Fitting a nanobody to an IclR family regulator

How does a binder cover a greasy patch of protein while satisfying the charges and backbone groups around it? That is the problem posed by this site on an IclR family transcriptional regulator from Alcaligenaceae. Hydrophobic side chains benefit from being shielded from water, but any polar group buried alongside them needs a new partner.

The target sequence: MLHHNGPIRALLIVEALANSSEPLSLNELIHTTGIPKSSLIRHLHSLSQAEFIIRLPEQLGYTIGTRSLRLSANALHSTRFSRSARAILKKLVAKINESCNLTILAEDSVRYLVRVESDAPWSLQLYVQPNTPVPLHCTASGKLFLAHLALIEQKAYLHRLELKAFTKNSITDVSVLKTELETSKRQGFGIDNEEFVTGMAAIAVPIYDPKDSSKVLATVACHAVTARTSLSKLLSYRPVMAQAATEIATLLQS

The starting nanobody: QVQLQESGGGLVQPGGSLRLSCAASGRLDGVTSVSWFRQAPGKEREFVATALVEIPMIFYADSVQGRFTVSRDNAKNTVYLQMNSLKPEDTAVYYCAIPQQLRTGRAALYWGQGTQVTVSS

Predicted complex (target, then binder):
Amino acid sequence: MLHHNGPIRALLIVEALANSSEPLSLNELIHTTGIPKSSLIRHLHSLSQAEFIIRLPEQLGYTIGTRSLRLSANALHSTRFSRSARAILKKLVAKINESCNLTILAEDSVRYLVRVESDAPWSLQLYVQPNTPVPLHCTASGKLFLAHLALIEQKAYLHRLELKAFTKNSITDVSVLKTELETSKRQGFGIDNEEFVTGMAAIAVPIYDPKDSSKVLATVACHAVTARTSLSKLLSYRPVMAQAATEIATLLQS
Amino acid sequence: QVQLQESGGGLVQPGGSLRLSCAASGRLDGVTSVSWFRQAPGKEREFVATALVEIPMIFYADSVQGRFTVSRDNAKNTVYLQMNSLKPEDTAVYYCAIPQQLRTGRAALYWGQGTQVTVSS
């Protein structure tokens, strides 16, 4: 049996929660990690206090905390991964001539990890600071992330998210958003029909975890000016976008 | 409730500059974005630029990219549209707009009154 000291035990707990599509109970964590109960309880308390994990209400178990999400986002910004993902996105942009992004869910927002702009005329010009948080409820990527969360986690997000209006098309009613998320999950892609910025449409395809196809680790998103590119035309790019998403997913394999 | 008032329009020669202001009656903290639109005679209102309030992102229509710049003064609750290298085709009534959530739960745009910009020799 592998010897585990305190730092390694804490990492094993975080890994178990990160690898699960559902929250884990104390008993499930004992089984998964092999950590003795008394030690596990101490680690869970410390990790929760430091926001690496969250204890869900009503004894619903534990899940990944906001600090762990931020750490993961920063790790994905590593130069090697970002360089390889950029090369894949450059090939995609060359084929479709529309700007594309690699996005992740971090905390309560979408974050752009990699962005490749097209040089097409009539492009919508985006000026953004690196690692800028972008809302969930009115972006193609955000809705796709929310749609693939475990139901209990999705409910927690919907309870705390403020569904602010960004355009006249933004979804600002939780019941309407729930229906939109069901559609996004069923169809396997997200749509932003001028919901974030007037004059811009976007679609997003999932990058599934190579080890667990029920989990979406990131998305490939494509943005276009609606005056030039219809939503129908954007949707026609899904197969080449999905190919790029698969290529990026292979970068995440050990 | 935020009210919007545009100002700074006028007559200018081609190649000239103007700075438009969009003054808000309240703080912009709860407002997600401020947008500029324009409407030339006989044409539909068209998008010019959007600045997000709490997110440092600005979007420009390609026709104004590099010539127009959006900035904001939070102390004055004012958004500016700096327009340089003006062309006759920039002639229009310029509006600022903010999104609002109606009592029905639907989103809508609230528009200012507009300010006329005329670019001619």
């Amino acid at each position: 049996m592998l010897h585990h000291n305190g730092p390694i035990r804490a990492l094993l707990i975080v890994e178990a929660l990160a690898n699960s599509s559902e929250p884990l109970s104390l008993n499930e964590l004992i089984h998964t990690t092999g950590i003795p109960k008394s030690s596990l309880i101490r680690h869970l308390h410390s990790l929760s206090q430091a926001e690496f994990i969250i204890r869900l209400p009503e004894q619903l178990g534990y899940t990944i905390g906001t600090r762990s999400l931020r750490l993961s986002a920063n790790a994905l910004h590593s130069t090697r991964f970002s360089r390889s993902a950029r090369a894949i996105l450059k090939k995609l942009v060359a084929k479709i001539n529309e700007s594309c992004n690699l996005t992740i869910l971090a905390e309560d927002s979408v974050r752009y990890l990699v962005r490749v702009e097209s040089d097409a005329p009539w492009s919508l010009q985006l000026y953004v600071q690196p690692n800028t948080p972008v809302p969930l409820h009115c972006t193609a990527s955000g809705k796709l992330f929310l749609a693939h969360l475990a139901l209990i986690e999705q409910k927690a997000y919907l309870h705390r998210l403020e569904l602010k209006a960004f355009t006249k098309n933004s979804i600002t009613d939780v019941s309407v958003l729930k229906t939109e998320l069901e559609t996004s999950k069923r169809q396997g892609f997200g749509i932003d029909n001028e919901e974030f910025v007037t004059g811009m449409a976007a679609i997003a395809v999932p990058i599934y975890d190579p080890k667990d196809s029920s989990k979406v680790l990131a998305t490939v998103a494509c943005h276009a000016v609606t005056a030039r590119t219809s939503l129908s035309k954007l949707l026609s790019y899904r197969p080449v976008m999905a190919q790029a998403a698969t290529e990026i997913a292979t970068l995440l394999q050990s | 409730q935020v009210q919007l008032q545009e100002s700074g329009g006028g007559l200018v020669q081609p190649g000239g500059s103007l700075r438009l202001s969009c003054a808000a009656s309240g703080r912009l903290d709860g407002v997600t974005s401020v947008s500029w639109f324009r409407q030339a005679p006989g044409k539909e209102r068209e998008f010019v630029a959007t600045a997000l309030v709490e997110i440092p992102m600005i979007f420009y229509a390609d026709s104004v990219q590099g010539r127009f710049t959006v900035s904001r003064d939070n102390a004055k609750n004012t958004v500016y549209l700096q327009m340089n290298s003006l062309k006759p085709e920039d002639t229009a009534v310029y509006y600022c707009a903010i999104p609002q959530q109606l009592r029905t739960g639907r989103a809508a745009l609230y528009w200012g009154q507009g300010t006329q910009v005329t670019v001619s020799s």

Residues are numbered sequentially along each chain, not by an antibody scheme. All structures and changes in binding described here are computed predictions, with no measurement behind them.

At the start, the nanobody's CDR2 loop lays L52, M57 and F59 on a hydrophobic surface that includes target L124, L126, F196 and M200. CDR1 and CDR3 meet the target loop running from K164 to T172. Each round mutates the current lead, the best design so far, and is judged against it.

1. What happens with T to F at position 32 in CDR1 and A to Q at position 107 in CDR3? The pair is predicted to be severely damaging. In the lead, T32 rests against target K164, A165 and F166 and hydrogen bonds to the A165 backbone, while A107 touches target K168. Phenylalanine cannot make that side-chain bond, and both replacements add bulk, but the variant cannot be placed reliably enough to confirm either explanation.

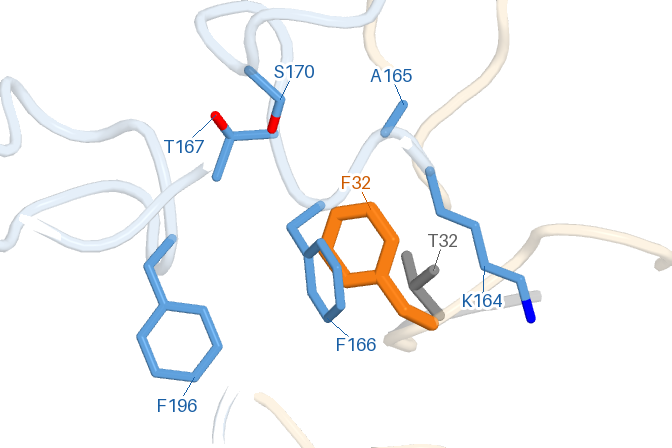
T to F at position 32, overlaid on the earlier pose near target K164, A165 and F166, with the old side chain gray, the new one orange and target residues blue. In every panel, a dashed line is a polar contact in that particular model; only those that persist from model to model count as bonds in the text.

2. How about P to R at position 56 in CDR2, with Q to Y at position 101 in CDR3? This is predicted to be damaging. P56 only grazes target Y127 and T132, whereas Q101 sits against target T172. With no dependable model of the new complex, the cause remains open.

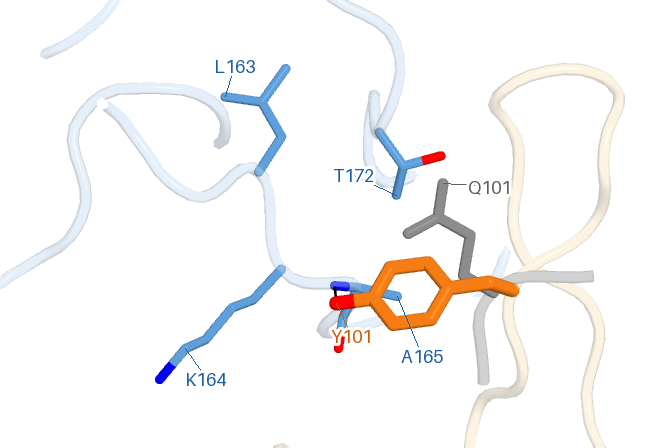
Q to Y at position 101, beside target K164, A165 and T172.

3. What follows from F to T at position 59 in CDR2 and G to A at position 105 in CDR3? The mutations are predicted to be tolerated, with no real gain, so the lead stands. Threonine keeps the contact with target V197, gives up L124, L126 and M200, and hydrogen bonds to the T198 backbone. Binder M57 now reaches target V197 and M200, which may compensate. A105 preserves backbone bonding to target T172.

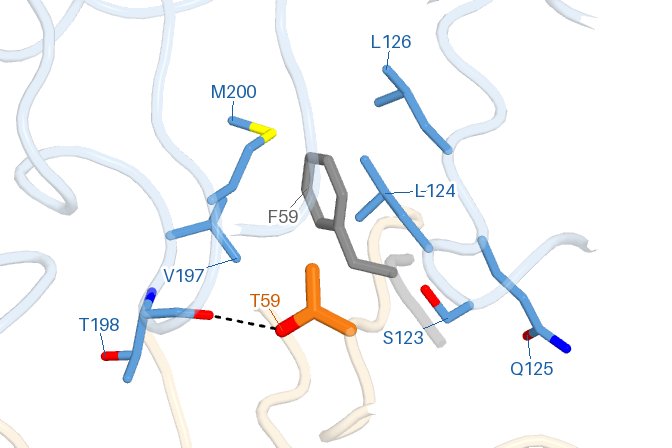
F to T at position 59, among target L124, L126, V197, T198 and M200.

4. How does the design fare with L to Y at position 52 in CDR2 and A to T at position 107? The predicted effect is strongly damaging. Originally L52 lies on target F196 and A107 on target K168. Larger side chains might crowd either spot, though no credible bound arrangement emerges to show it.

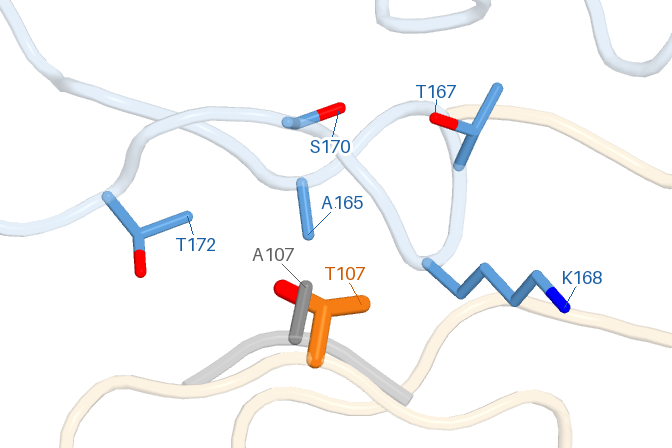
A to T at position 107, near target A165, T167 and K168.

5. What do P to N at position 56 and A to W at position 108 in CDR3 do? Together they are predicted to be very damaging. Both original residues are peripheral, with A108 just brushing target K168. Those faint contacts do not explain the loss, and the variant's position on the target is uncertain.

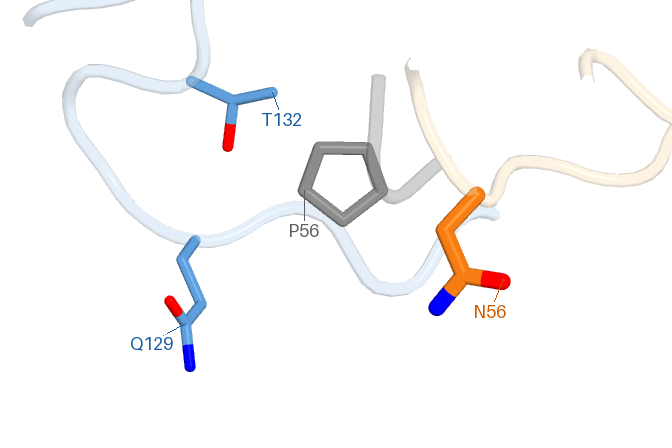
P to N at position 56, beside target Q129 and T132.

6. What comes of L to I at position 52 with P to N at position 99 in CDR3? This combination is predicted to be highly advantageous, and it becomes the current lead. I52 retains target F196 and also reaches F166. N99 stays against target F166 and T167, lets go of A165, and adds a hydrogen bond to T198 that proline's ring cannot offer. Elsewhere, binder T32 shifts its hydrogen bond from the backbone of target A165 to that of F166. In the framework, E46 gains a salt bridge with target R228 and F47 meets target V225. The interface appears to settle more broadly, and neither mutation can claim the credit alone.

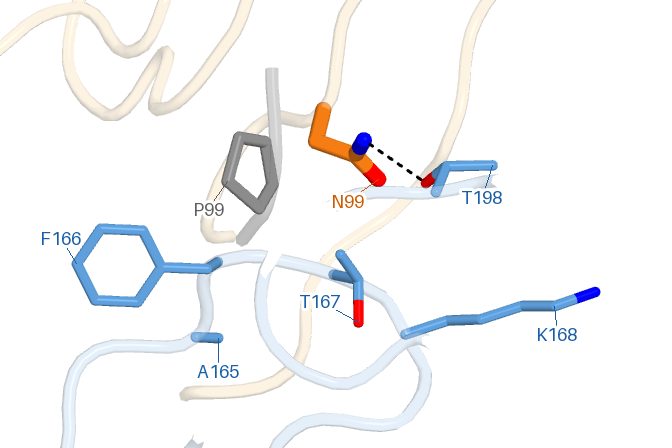
P to N at position 99, with target F166, T167 and T198.

7. What is the effect of P to L at position 56 and F to W at position 59? They are predicted to be tolerated, about level with the current lead, and are not kept. Position 56 trades target T132 for Q129. The larger ring at 59 holds target L124, L126 and M200 but exchanges F196 and V197 for Y112 and H223. Binder I55 also leaves target P135, F166 and F196 for T132, so gains and losses plausibly cancel.

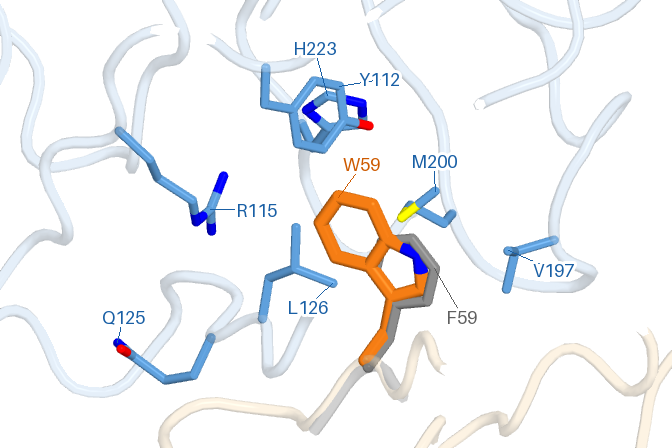
F to W at position 59, among target Y112, L126, M200 and H223.

8. Where do P to Y at position 56 and L to H at position 109 in CDR3 take the design? The change is predicted to be heavily damaging. Tyrosine loses proline's contact with target T132 and only skims Y127 and V128, while position 109 stays at the fringe of target T198. Binder I55 loses its hydrophobic contacts too, but that also happens in the neutral round 7, so it is an incomplete explanation.

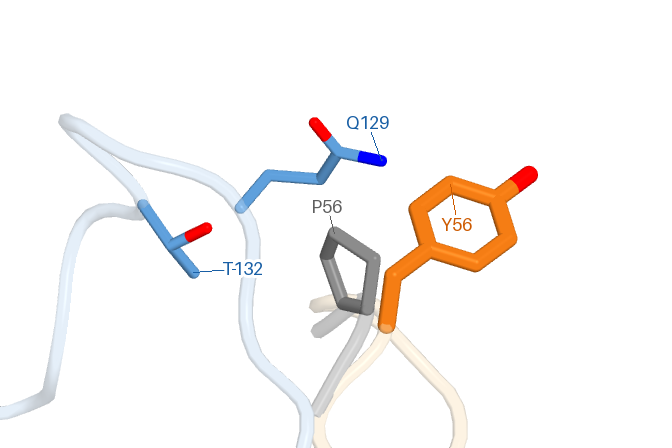
P to Y at position 56, near target Q129 and T132.

9. What if F to W at position 59 comes with A to T at position 107? This pairing is predicted to be severely damaging. W59 again lacks target F196 and V197, this time gaining H223 without Y112. A107, which lies on target A165 and T167 in the current lead, gives way to a threonine against T167 and K168. Rounds 4 and 7 cast suspicion on the threonine, although it is never tested alone.

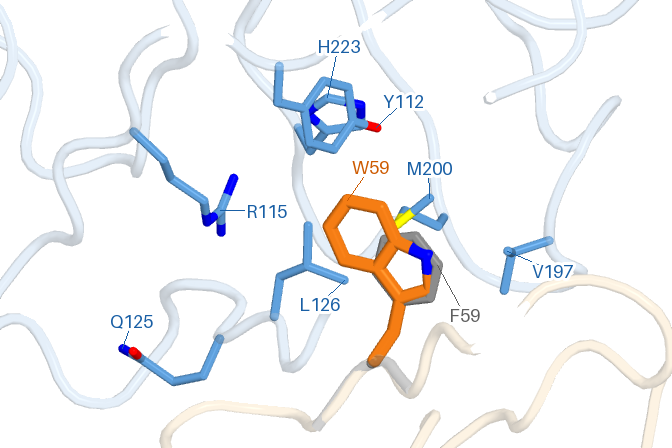
F to W at position 59, with target L126, V197, M200 and H223.

10. How do I to V at position 58 and F to D at position 59, both in CDR2, play out? The prediction is that they are strongly damaging, and no trustworthy complex results. In the lead, I58 pairs its backbone with target Y127, which valine could also do. F59 nestles among target L124, L126, F196, V197 and M200, making the burial of aspartate's charge the likelier problem.

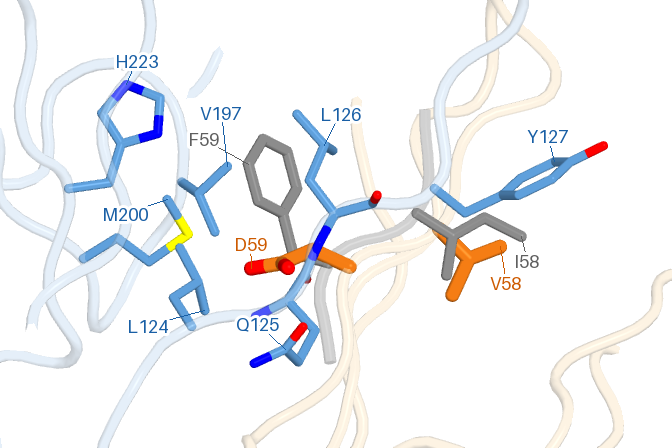
I to V at position 58 and F to D at position 59, overlaid on the earlier pose near target L124, L126, Y127 and M200.

11. What about T to A at position 50 and I to Q at position 55, also in CDR2? These are predicted to be tolerated, leaving the lead unchanged. Alanine largely withdraws from target V197, and glutamine swaps target P135, F166 and F196 for T132, while binder Q101 picks up target K164. The original contacts at these positions seem to be negotiable.

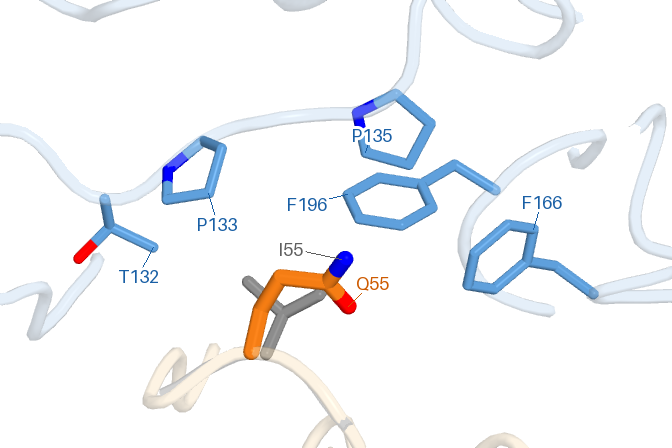
I to Q at position 55, near target T132, P135, F166 and F196.

12. How does the lead respond to I to D at position 52 and R to K at position 106 in CDR3? A very damaging effect is predicted. Aspartate hardly reaches target F166 and F196, the aromatic residues that isoleucine lies against. Position 106 keeps its charge and its glancing contact with target A165, so the loss probably comes from replacing hydrophobic packing with a carboxylate at 52.

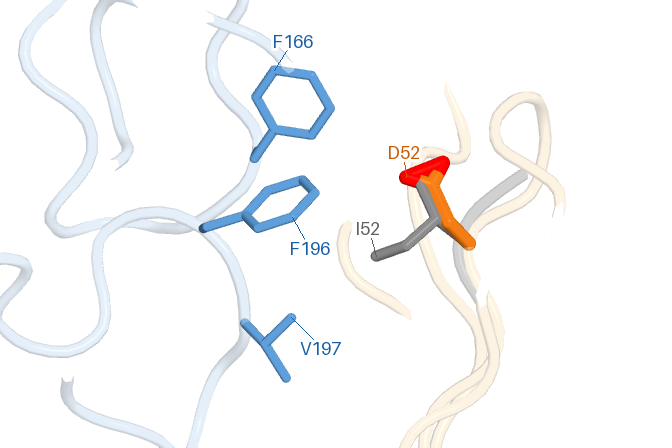
I to D at position 52, beside target F166, F196 and V197.

13. What results from E to R at position 54 in CDR2 with F to P at position 59? The two are predicted to be damaging. E54 forms a salt bridge with target K164, and arginine puts a positive charge beside that lysine instead. Proline keeps target L126 and M200 but loses L124, F196 and V197. Repulsion and reduced packing could both contribute.

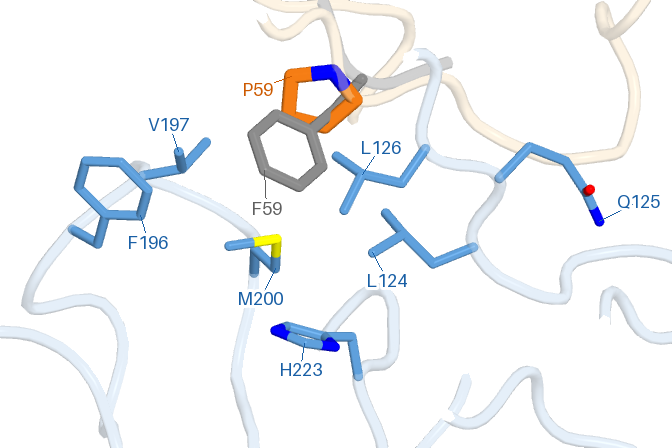
F to P at position 59, among target L124, L126, F196 and M200.

14. And S to L at position 33 in CDR1, together with F to K at position 59? This variant is predicted to be severely damaging. S33 lies at the edge of target F166, where leucine may not fit, and lysine would bring a charge into the hydrophobic surroundings of F59. That echoes round 10, but remains an inference because the variant has no well-defined placement.

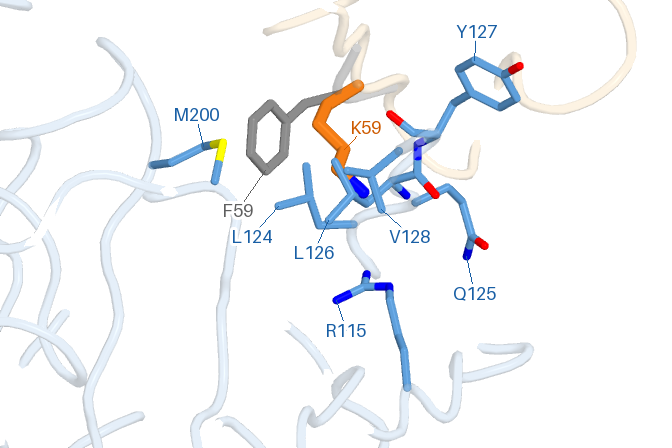
F to K at position 59, overlaid on the earlier pose near target R115, L124, L126 and M200.

15. What happens when I to E at position 58 accompanies R to K at position 106? The pair is predicted to be advantageous, and both mutations enter the current lead. E58 keeps the backbone hydrogen bond with target Y127, K106 only brushes target A165 and T172, and binder Q101 gains contact with target K164. Position 58 may accept a charge because it binds through its backbone, but the contacts do not clearly explain the gain or assign it to either mutation.

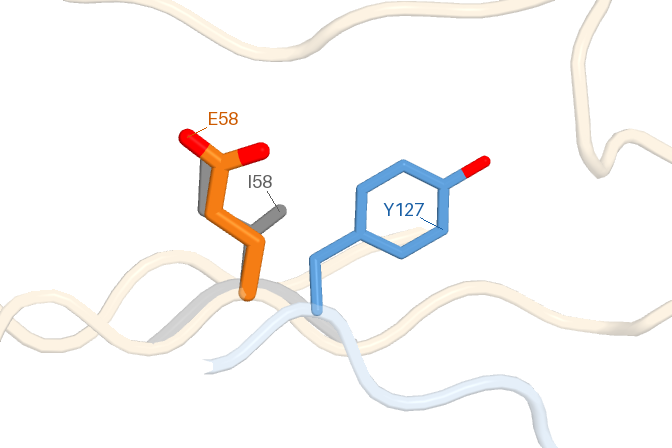
I to E at position 58, beside target Y127.

16. What do T to Y at position 32 and I to W at position 55 bring? They are predicted to be strongly damaging and are dropped. Tyrosine touches target K164, A165 and F166 but lacks threonine's hydrogen bond to the F166 backbone. Tryptophan keeps target P135 and F166 while trading F196 for P133. Binder S63 also loses its backbone bond with target P121, and Q101 its contact with target K164, suggesting that the added bulk disturbs the wider fit.

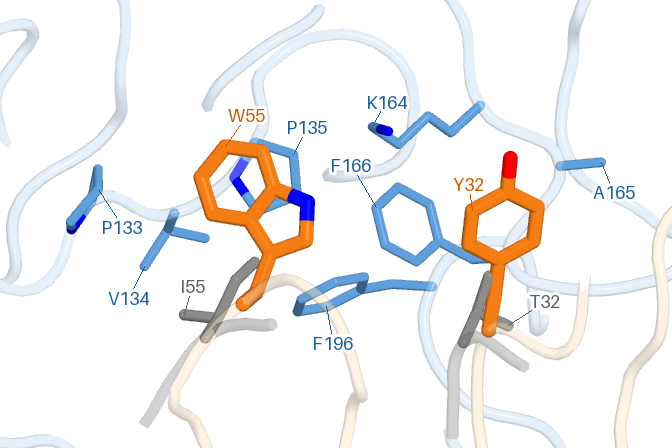
T to Y at position 32 and I to W at position 55, with target P133, P135, K164, F166 and F196.

The best design overall is the lead from round 15. It carries L to I at position 52, I to E at position 58, P to N at position 99 and R to K at position 106. Its interface is modelled with confidence, and it is predicted to bind far better than the starting nanobody.

Its sequence: QVQLQESGGGLVQPGGSLRLSCAASGRLDGVTSVSWFRQAPGKEREFVATAIVEIPMEFYADSVQGRFTVSRDNAKNTVYLQMNSLKPEDTAVYYCAINQQLRTGKAALYWGQGTQVTVSS

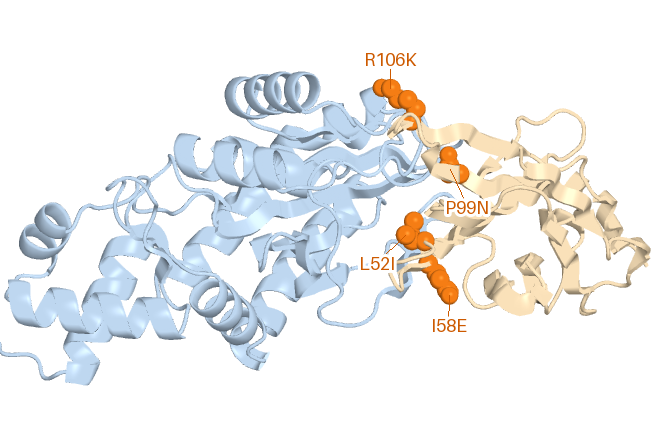
The whole final complex, with the target pale blue, the binder pale orange and side chains that differ from the start as orange spheres.

For this target, the predictions favor a hydrophobic CDR2 center. Binder I52 rests on target F196, M57 spans target Y112, L126, V128, V134 and F196, and F59 covers the patch around target L124, V197 and M200. A medium-sized aliphatic side chain suits position 52. Phenylalanine is a sound choice at 59, although threonine and tryptophan are each tolerated in one combination.

Around that center, they favor well-matched polar groups: threonine at 32 for the target F166 backbone, asparagine at 99 for target T198, and glutamates at 46 and 54 facing target R228 and K164. Binder positions 58, 60, 62 and 63 pair their backbones with the target stretch from P121 to Y127, and glutamate at 58 is favored in company with lysine at 106.

The warnings are less certain because every mutation comes with a partner. Still, the predictions argue against aspartate or tyrosine at 52, a charge at 59, a positive residue at 54, aromatic rings at 32, and enlarging the alanine at 107.